Antibody Fv variants against a SnoaL-like domain

Target, the SnoaL-like domain from Arachnia propionica: MSDFRRKLAEFFDAENRRDWDNYREFLHPQVEWVLEEDVIKGRERYCETIVAAYAQSASRFRMHQMLEFEDGRRIATLLVDTDGRRSLDIFEFEDGLIRREWEYLLGCGADWNGRSLSYGRGQEDAGEIPL

Starting Fv, with VH and VL each numbered sequentially: VH: EVQLVQSGAEVKKPGASVKVSCKASGYKFTLLDMHWVRQAPGQGLEWIGGIFFVIEKIKYRQKFQGRVTMTADTSTSTVYMELSSLRSEDTAVYYCARGMPLNGYVGLYPPLEVWGQGTLVTVSS VL: DVQVTQSPSSLSASVGDRVTITCRSSQSLINGRDINDLSWYLHKPGKAPQLLIYEASKRASGVPDRFSGSGSGTDFTLTISSLQPEDFATYYCMQNRSKIYTFGQGTKVEIK

Here is the predicted structure of the unmutated complex.
């Protein structure tokens, strides 16, 4: 499991550096990126999509939390970008490569500079996001 | 420069079909969705449907389901919209429109950033 | 289906006037990232529509700062702070929160 932690850290670092050649080497050729009801299939489509998503953005993100599944092949991460936008991403490994990623959008919280999260107070009427 | 260039005006009889083309240039065609919107005389804008290349889905407004078909030719960077069983109320200007690239995350249904020049389709007896 | 309704249907104004147009949605347009999936378009006869505002309040590239958008959830406003001759047009809100996009009926801004 610690090997997958290291791989994810390197994967996120490559994304933040826009090192797309290195980035793609973490992805299984048949990787699936599950976005709610939709799926982006294949390493080539995945890479083309992420490159386009950052074409007009200097956003970076970091991992705030990581939880390993007992099955030894999946890792959940809480990601926060420089605009304070959060996601829960679950990564599944196969043959040492990212085979599937589920991404759930969690809305805004504290910005990247570490200011206190304010959405928990504003979400008392709408419930809290458990993380 | 990003451009969407549509085919020329069409005149059709009721019951016929029309196929309008939209040729894209200035960006990687398969990375951004393409939509069709129309405006009939005296009416507002009406969304017809869209091709979401990245998730490999096509969605239509229900009122057009069964009469509209959207296709794409990636070798020519061209999207087509075919509307069948034409009626006089289908007389409209038809626009293609490209979805906005989503900044810093992959969203599924972006606003319509770049528009074609429009294609007048006239359905008259 | 998500409905969006504009008010007013039309208005008359002079160059230099402040103009406000409202858009009301039948459902909240806040997405999973706390972004409002509402956009505003300008449309003149014989020309293609033009994106003015996206995410309720962000100006599209090249759009003058006299155009501003506000609101959240179900209630949204487009404001033109000082109307210019080129601003006489029909304005539309559109929601893209639902998987089926929906335009408002339009607001025609005419010269007084």
């Amino acid at each position: 499991m610690s090997d997958f932690r290291r791989k994810l850290a390197e994967f996120f670092d490559a994304e933040n550096r826009r090192d797309w050649d290195n980035y793609r080497e973490f992805l299984h050729p048949q990787v699936e990126w599950v976005l709610e009801e939709d799926v982006i299939k294949g390493r080539e489509r995945y890479c083309e999509t992420i490159v386009a998503a950052y074409a007009q953005s200097a956003s970076r993100f970091r991992m705030h939390q990581m939880l390993e599944f007992e099955d030894g092949r999946r890792i959940a991460t809480l990601l926060v970008d420089t605009d304070g936008r959060r996601s829960l991403d679950i990564f599944e490994f196969e043959d040492g490569l990212i085979r599937r990623e589920w991404e759930y959008l969690l809305g805004c919280g504290a910005d990247w500079n570490g200011r206190s999260l304010s959405y928990g107070r504003g979400q008392e009427d709408a419930g809290e996001i458990p993380l | 420069e990003v451009q969407l260039v549509q085919s020329g005006a069409e005149v059709k009889k009721p019951g016929a079909s029309v196929k309008v083309s939209c040729k894209a240039s200035g960006y990687k065609f398969t990375l951004l969705d393409m939509h069709w919107v129309r405006q009939a005389p005296g009416q507002g804008l009406e969304w017809i449907g869209g091709i979401f290349f990245v998730i490999e889905k096509i969605k239509y407004r229900q009122k057009f389901q069964g009469r509209v078909t959207m296709t794409a030719d990636t070798s020519t960077s061209t999207v087509y919209m075919e509307l069948s069983s034409l009626r006089s109320e289908d007389t409209a200007v038809y626009y293609c429109a490209r979805g906005m690239p989503l900044n810093g995350y992959v969203g599924l249904y972006p606003p319509l950033e770049v528009w074609g020049q429009g294609t007048l389709v006239t359905v008259s007896s | 289906d998500v409905q969006v309704t504009q008010s007013p249907s039309s208005l008359s104004a002079s160059v230099g006037d402040r103009v406000t147009i409202t858009c009301r949605s039948s459902q909240s347009l806040i997405n999973g990232r706390d972004i409002n999936d509402l956009s505003w378009y300008l449309h003149k006869p014989g020309k293609a529509p033009q994106l003015l505002i996206y995410e309720a309040s962000k100006r599209a590239s090249g759009v003058p700062d006299r155009f501003s958008g506000s609101g959240s959830g179900t209630d949204f406003t487009l404001t033109i702070s000082s109307l210019q001759p080129e601003d006489f047009a029909t304005y539309y809100c559109m929601q893209n929160r639902s998987k089926i996009y929906t335009f408002g009926q339009g607001t025609k801004v005419e010269i007084k």

All structures and binding effects described here are computed predictions, and none has been measured.

Step 1. Problem: VH Glu56, in CDR-H2, only grazes Arg45 on a target helix. Is the p.Glu56Asp variant predicted to bind better, worse or the same as the starting template? Solution: Better, and it becomes the template. Asp56 forms a salt bridge with Arg45, and VH Tyr109 gains contact with target Asp38. The shorter side chain probably positions the same negative charge more favorably.

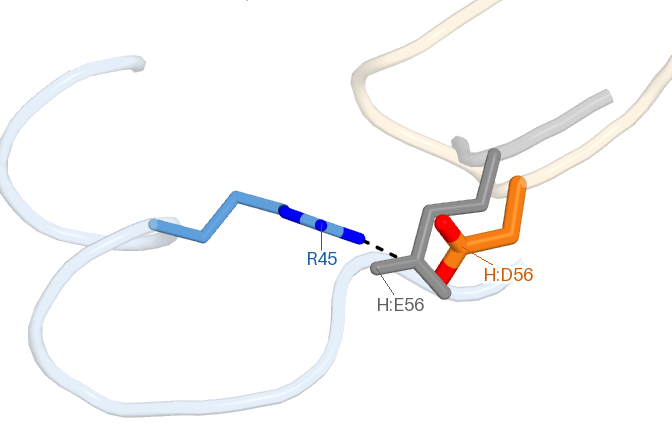
VH p.Glu56Asp beside target Arg45, with the old side chain gray, the new one orange and the target blue. The close-ups each come from a single predicted structure, whose polar contacts are dashed; only those that persist from model to model count as bonds in the text.

Step 2. Problem: VH Val106, in CDR-H3, rests against target Trp33 and Thr49. What is p.Val106Tyr likely to do to binding? Solution: Little change is predicted, so the template stays. Tyr106 keeps the Trp33 contact and trades Thr49 for target Ile50. This largely nonpolar patch seems to accept a ring without rewarding the extra bulk.

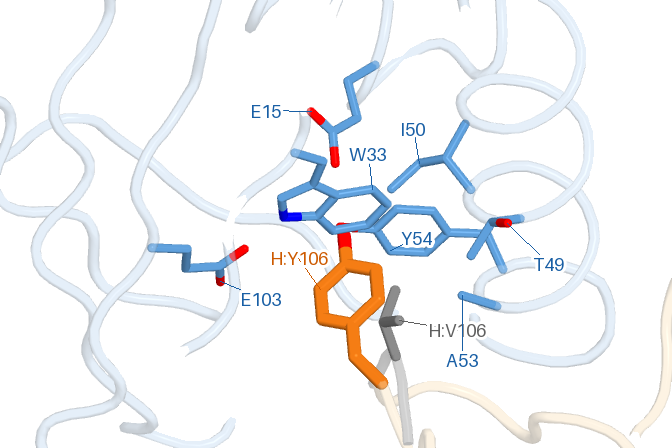
VH p.Val106Tyr among target residues including Trp33, Thr49, Ile50 and Tyr54.

Step 3. Problem: VL Lys99, in CDR-L3, forms salt bridges with target Glu36, Glu37 and Asp38. Is p.Lys99Arg likely to hurt the interaction? Solution: Yes, predicted binding weakens, and lysine stays. Arg99 pairs only with Asp38, and VH Tyr109 loses its packing against that residue. The broad guanidinium group may fit this acidic cluster less well than lysine's compact tip.

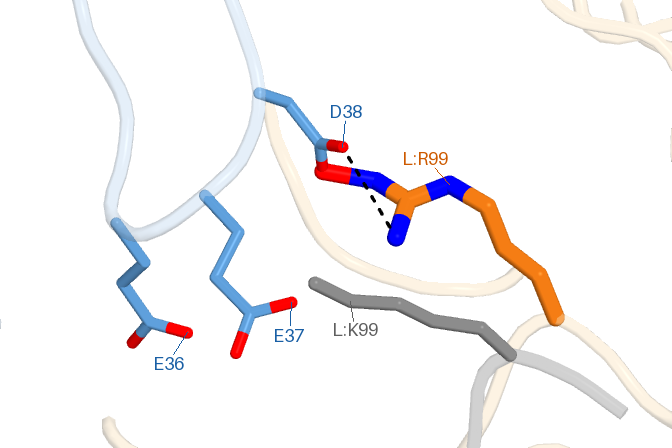
VL p.Lys99Arg with target Glu36, Glu37 and Asp38.

Step 4. Problem: VH Phe53, in CDR-H2, lightly brushes target Arg45. Is p.Phe53Gln expected to bind better, worse or the same as the template? Solution: Far worse, and it is dropped. Gln53 shows a backbone hydrogen bond with Arg45, so the contacts do not explain the loss. The aromatic ring perhaps supports the loop's shape.

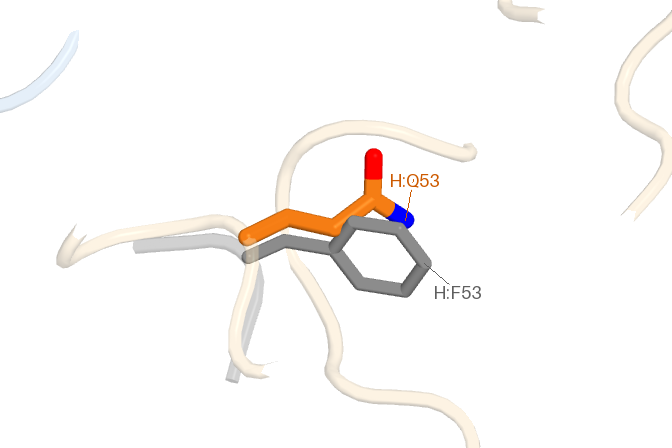
VH p.Phe53Gln, with no target residue near enough to draw.

Step 5. Problem: VH Asp56 pairs with target Arg45 in a salt bridge. What is p.Asp56Trp likely to do to binding? Solution: It is predicted to diminish it greatly, and the template stands. The variant cannot be placed reliably on the target, so its contacts are unknown. Losing the charge and adding a bulky ring are both plausible causes.

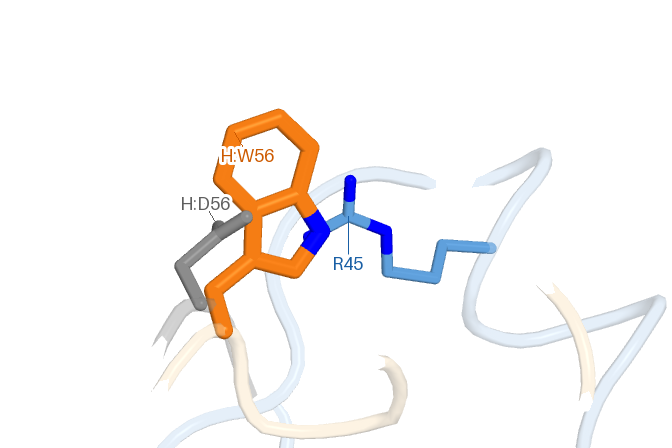
VH p.Asp56Trp, overlaid on the template's pose, beside target Arg45.

Step 6. Problem: The template still has VH Asp56 bridged to target Arg45. Is p.Asp56Ser likely to hurt the interaction? Solution: Yes, the predicted loss is large, and aspartate stays. Ser56 makes no lasting target contact. Since small serine, bulky tryptophan and longer glutamate all trail aspartate, both negative charge and short reach appear to matter.

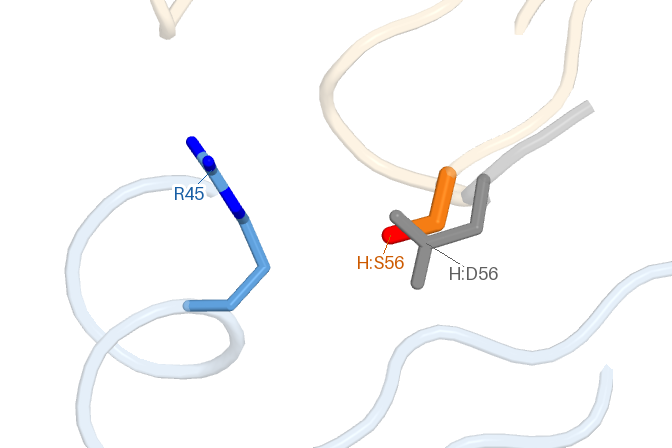
VH p.Asp56Ser beside target Arg45.

Step 7. Problem: VL Ile35, in CDR-L1, just reaches Arg85 on a target strand. Is p.Ile35Arg predicted to bind better, worse or the same as the template? Solution: Worse, so it is not kept. The new arginine puts a positive charge close to Arg85, and the two probably repel each other.

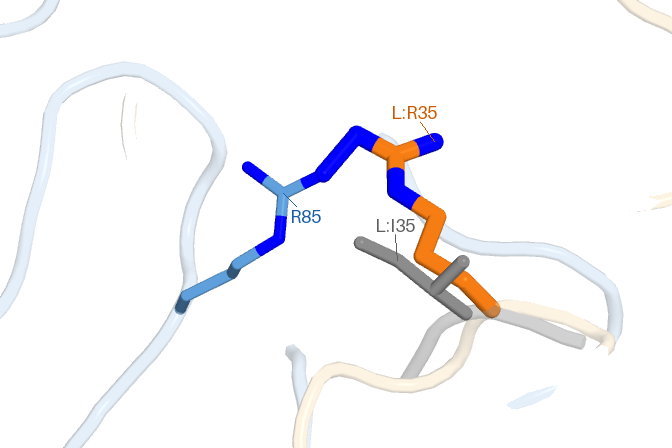
VL p.Ile35Arg beside target Arg85.

Step 8. Problem: VH Val106 lies against target Trp33 and Thr49. What is p.Val106Ala likely to do to binding? Solution: Predicted binding falls sharply, and valine stays. Ala106 has no persistent target contact. VH Asn103 gains contact with target Ala53, but VH Gly104 loses its backbone hydrogen bond there, and VH Leu108 no longer rests on target Asp38. With valine and tyrosine both tolerated, alanine seems too small to anchor the loop.

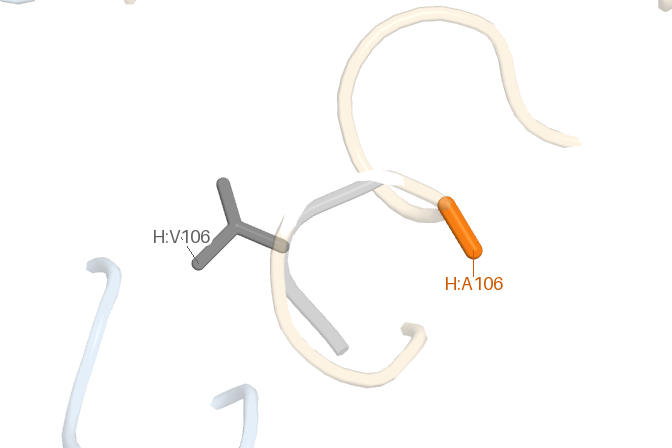
VH p.Val106Ala, with the template overlaid on the new pose and no target residue close enough to show.

Step 9. Problem: VH Gly107, in CDR-H3, has no consistent contact with the target. Is p.Gly107Lys likely to hurt the interaction? Solution: No, it is predicted to help, and this variant becomes the template. Lys107 has no stable target partner either, so contacts leave the gain unexplained. Replacing glycine might make the loop less flexible.

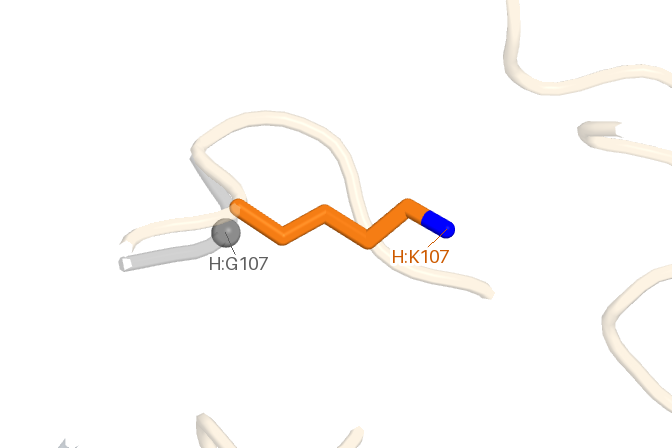
VH p.Gly107Lys, with no target residue in drawing range.

Step 10. Problem: VH Asp33, in CDR-H1, makes no lasting target contact. Is p.Asp33Pro expected to bind better, worse or the same as the template? Solution: About the same, and the template is unchanged. Pro33 also lacks a regular target partner, and the acid here appears to contribute little.

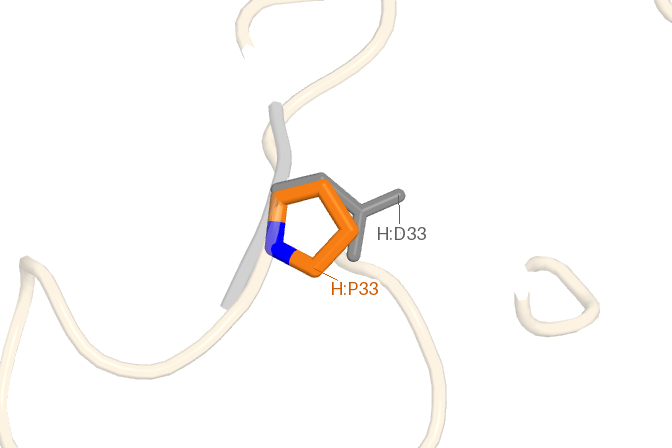
VH p.Asp33Pro, with no target residue near enough to show.

Step 11. Problem: VL Asn31, in CDR-L1, does not consistently touch the target. What is p.Asn31Asp likely to do to binding? Solution: It is predicted to enhance it, and the mutation joins the template. Asp31 gains no stable target contact, so the cause is unclear. Longer-range electrostatics or a steadier loop could be responsible.

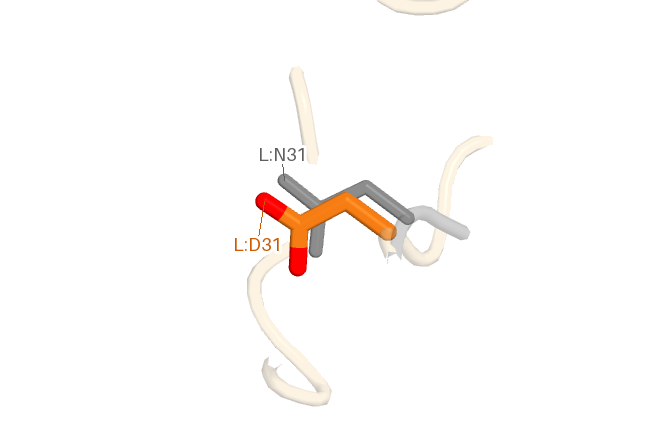
VL p.Asn31Asp, with no target residue close enough to draw.

Step 12. Problem: VL Arg33, in CDR-L1, leans on target Arg85 and Leu105. Is p.Arg33Asn likely to hurt the interaction? Solution: No, predicted binding stays about level, and the template keeps arginine. Asn33 touches the same two residues, while VH Tyr105 gains contact with Arg85. This packing apparently needs no positive charge.

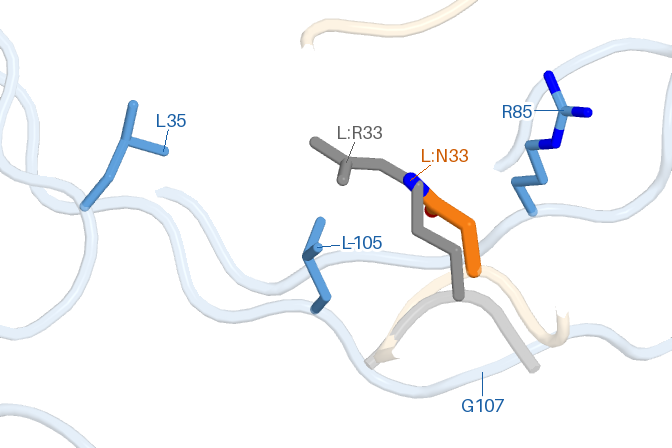
VL p.Arg33Asn with target Leu35, Arg85, Leu105 and Gly107.

Step 13. Problem: VH Gly104, in CDR-H3, shares a backbone-to-backbone hydrogen bond with target Ala53. Is p.Gly104Ala predicted to bind better, worse or the same as the template? Solution: Worse, so glycine stays. The hydrogen bond survives, and VL Arg33 gains a salt bridge with target Glu103, so contacts do not account for the decline. The added methyl may crowd or strain the loop beside the target helix.

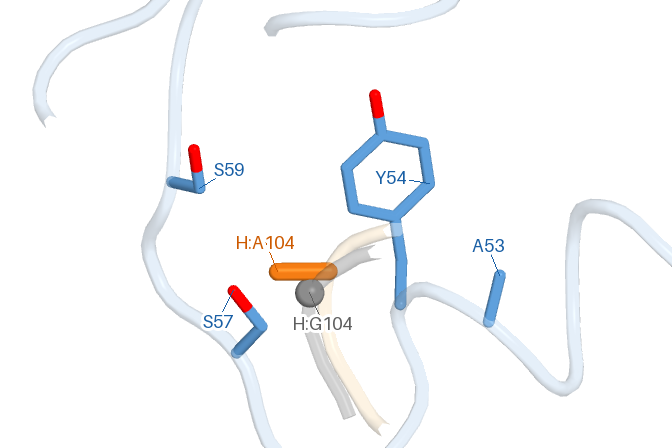
VH p.Gly104Ala with target Ala53, Tyr54, Ser57 and Ser59.

Step 14. Problem: VH Leu102, in CDR-H3, skims target Ala52 and Ala53. What is p.Leu102Ile likely to do to binding? Solution: Next to nothing, by prediction, and the template stays. Ile102 meets both alanines just as lightly, suggesting that branching matters little at such a marginal contact.

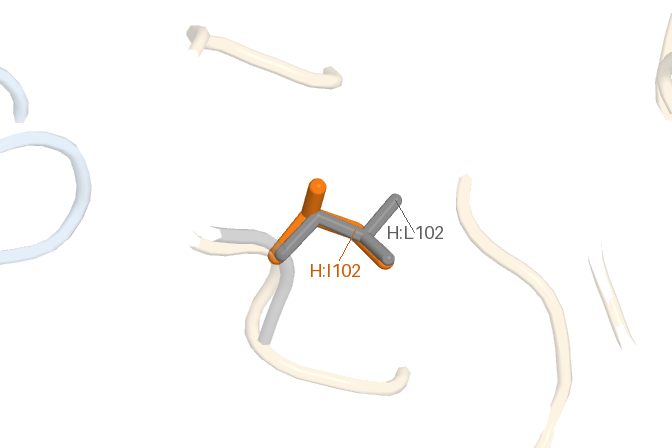
VH p.Leu102Ile, with no target residue within drawing distance.

The best design overall is the template from step 11, carrying VH p.Glu56Asp/p.Gly107Lys and VL p.Asn31Asp. It is predicted to bind far better than the starting Fv.

Its sequence: VH: EVQLVQSGAEVKKPGASVKVSCKASGYKFTLLDMHWVRQAPGQGLEWIGGIFFVIDKIKYRQKFQGRVTMTADTSTSTVYMELSSLRSEDTAVYYCARGMPLNGYVKLYPPLEVWGQGTLVTVSS VL: DVQVTQSPSSLSASVGDRVTITCRSSQSLIDGRDINDLSWYLHKPGKAPQLLIYEASKRASGVPDRFSGSGSGTDFTLTISSLQPEDFATYYCMQNRSKIYTFGQGTKVEIK

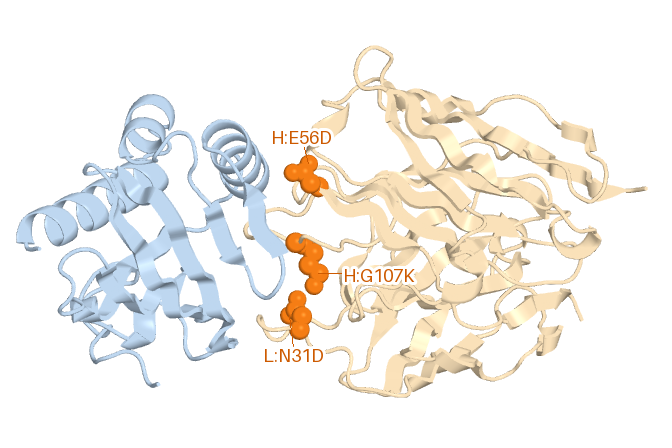
The whole final complex, with the target pale blue, the binder pale orange and side chains that differ from the start as orange spheres.

Against this target, the predictions favor complementary charges with the right reach. VH position 56 prefers aspartate opposite target Arg45, and VL position 99 prefers lysine to arginine opposite target Glu37 and Asp38. The modelled interface also pairs VH Lys28 with target Glu48 and VH Lys57 with target Asp38, though neither lysine is varied here.

For packing, the predictions favor a largely nonpolar side chain bigger than alanine at VH position 106, against target Trp33. VH Leu31, Val54, Ile55, Leu108 and Tyr109 supply further nonpolar and aromatic contacts. Glycine suits VH position 104 beside target Ala53, while VL Gly32 and Asp34 hydrogen-bond to the backbone of target Gly107 and Cys108, respectively. VH Phe53, VH Lys107 and VL Asp31 are also favored, for reasons their contacts do not reveal.

The predictions argue against removing the acid at VH position 56, shrinking VH Val106, enlarging VH Gly104, trading the ring of VH Phe53 for glutamine, or placing a positive charge at VL position 35 beside target Arg85.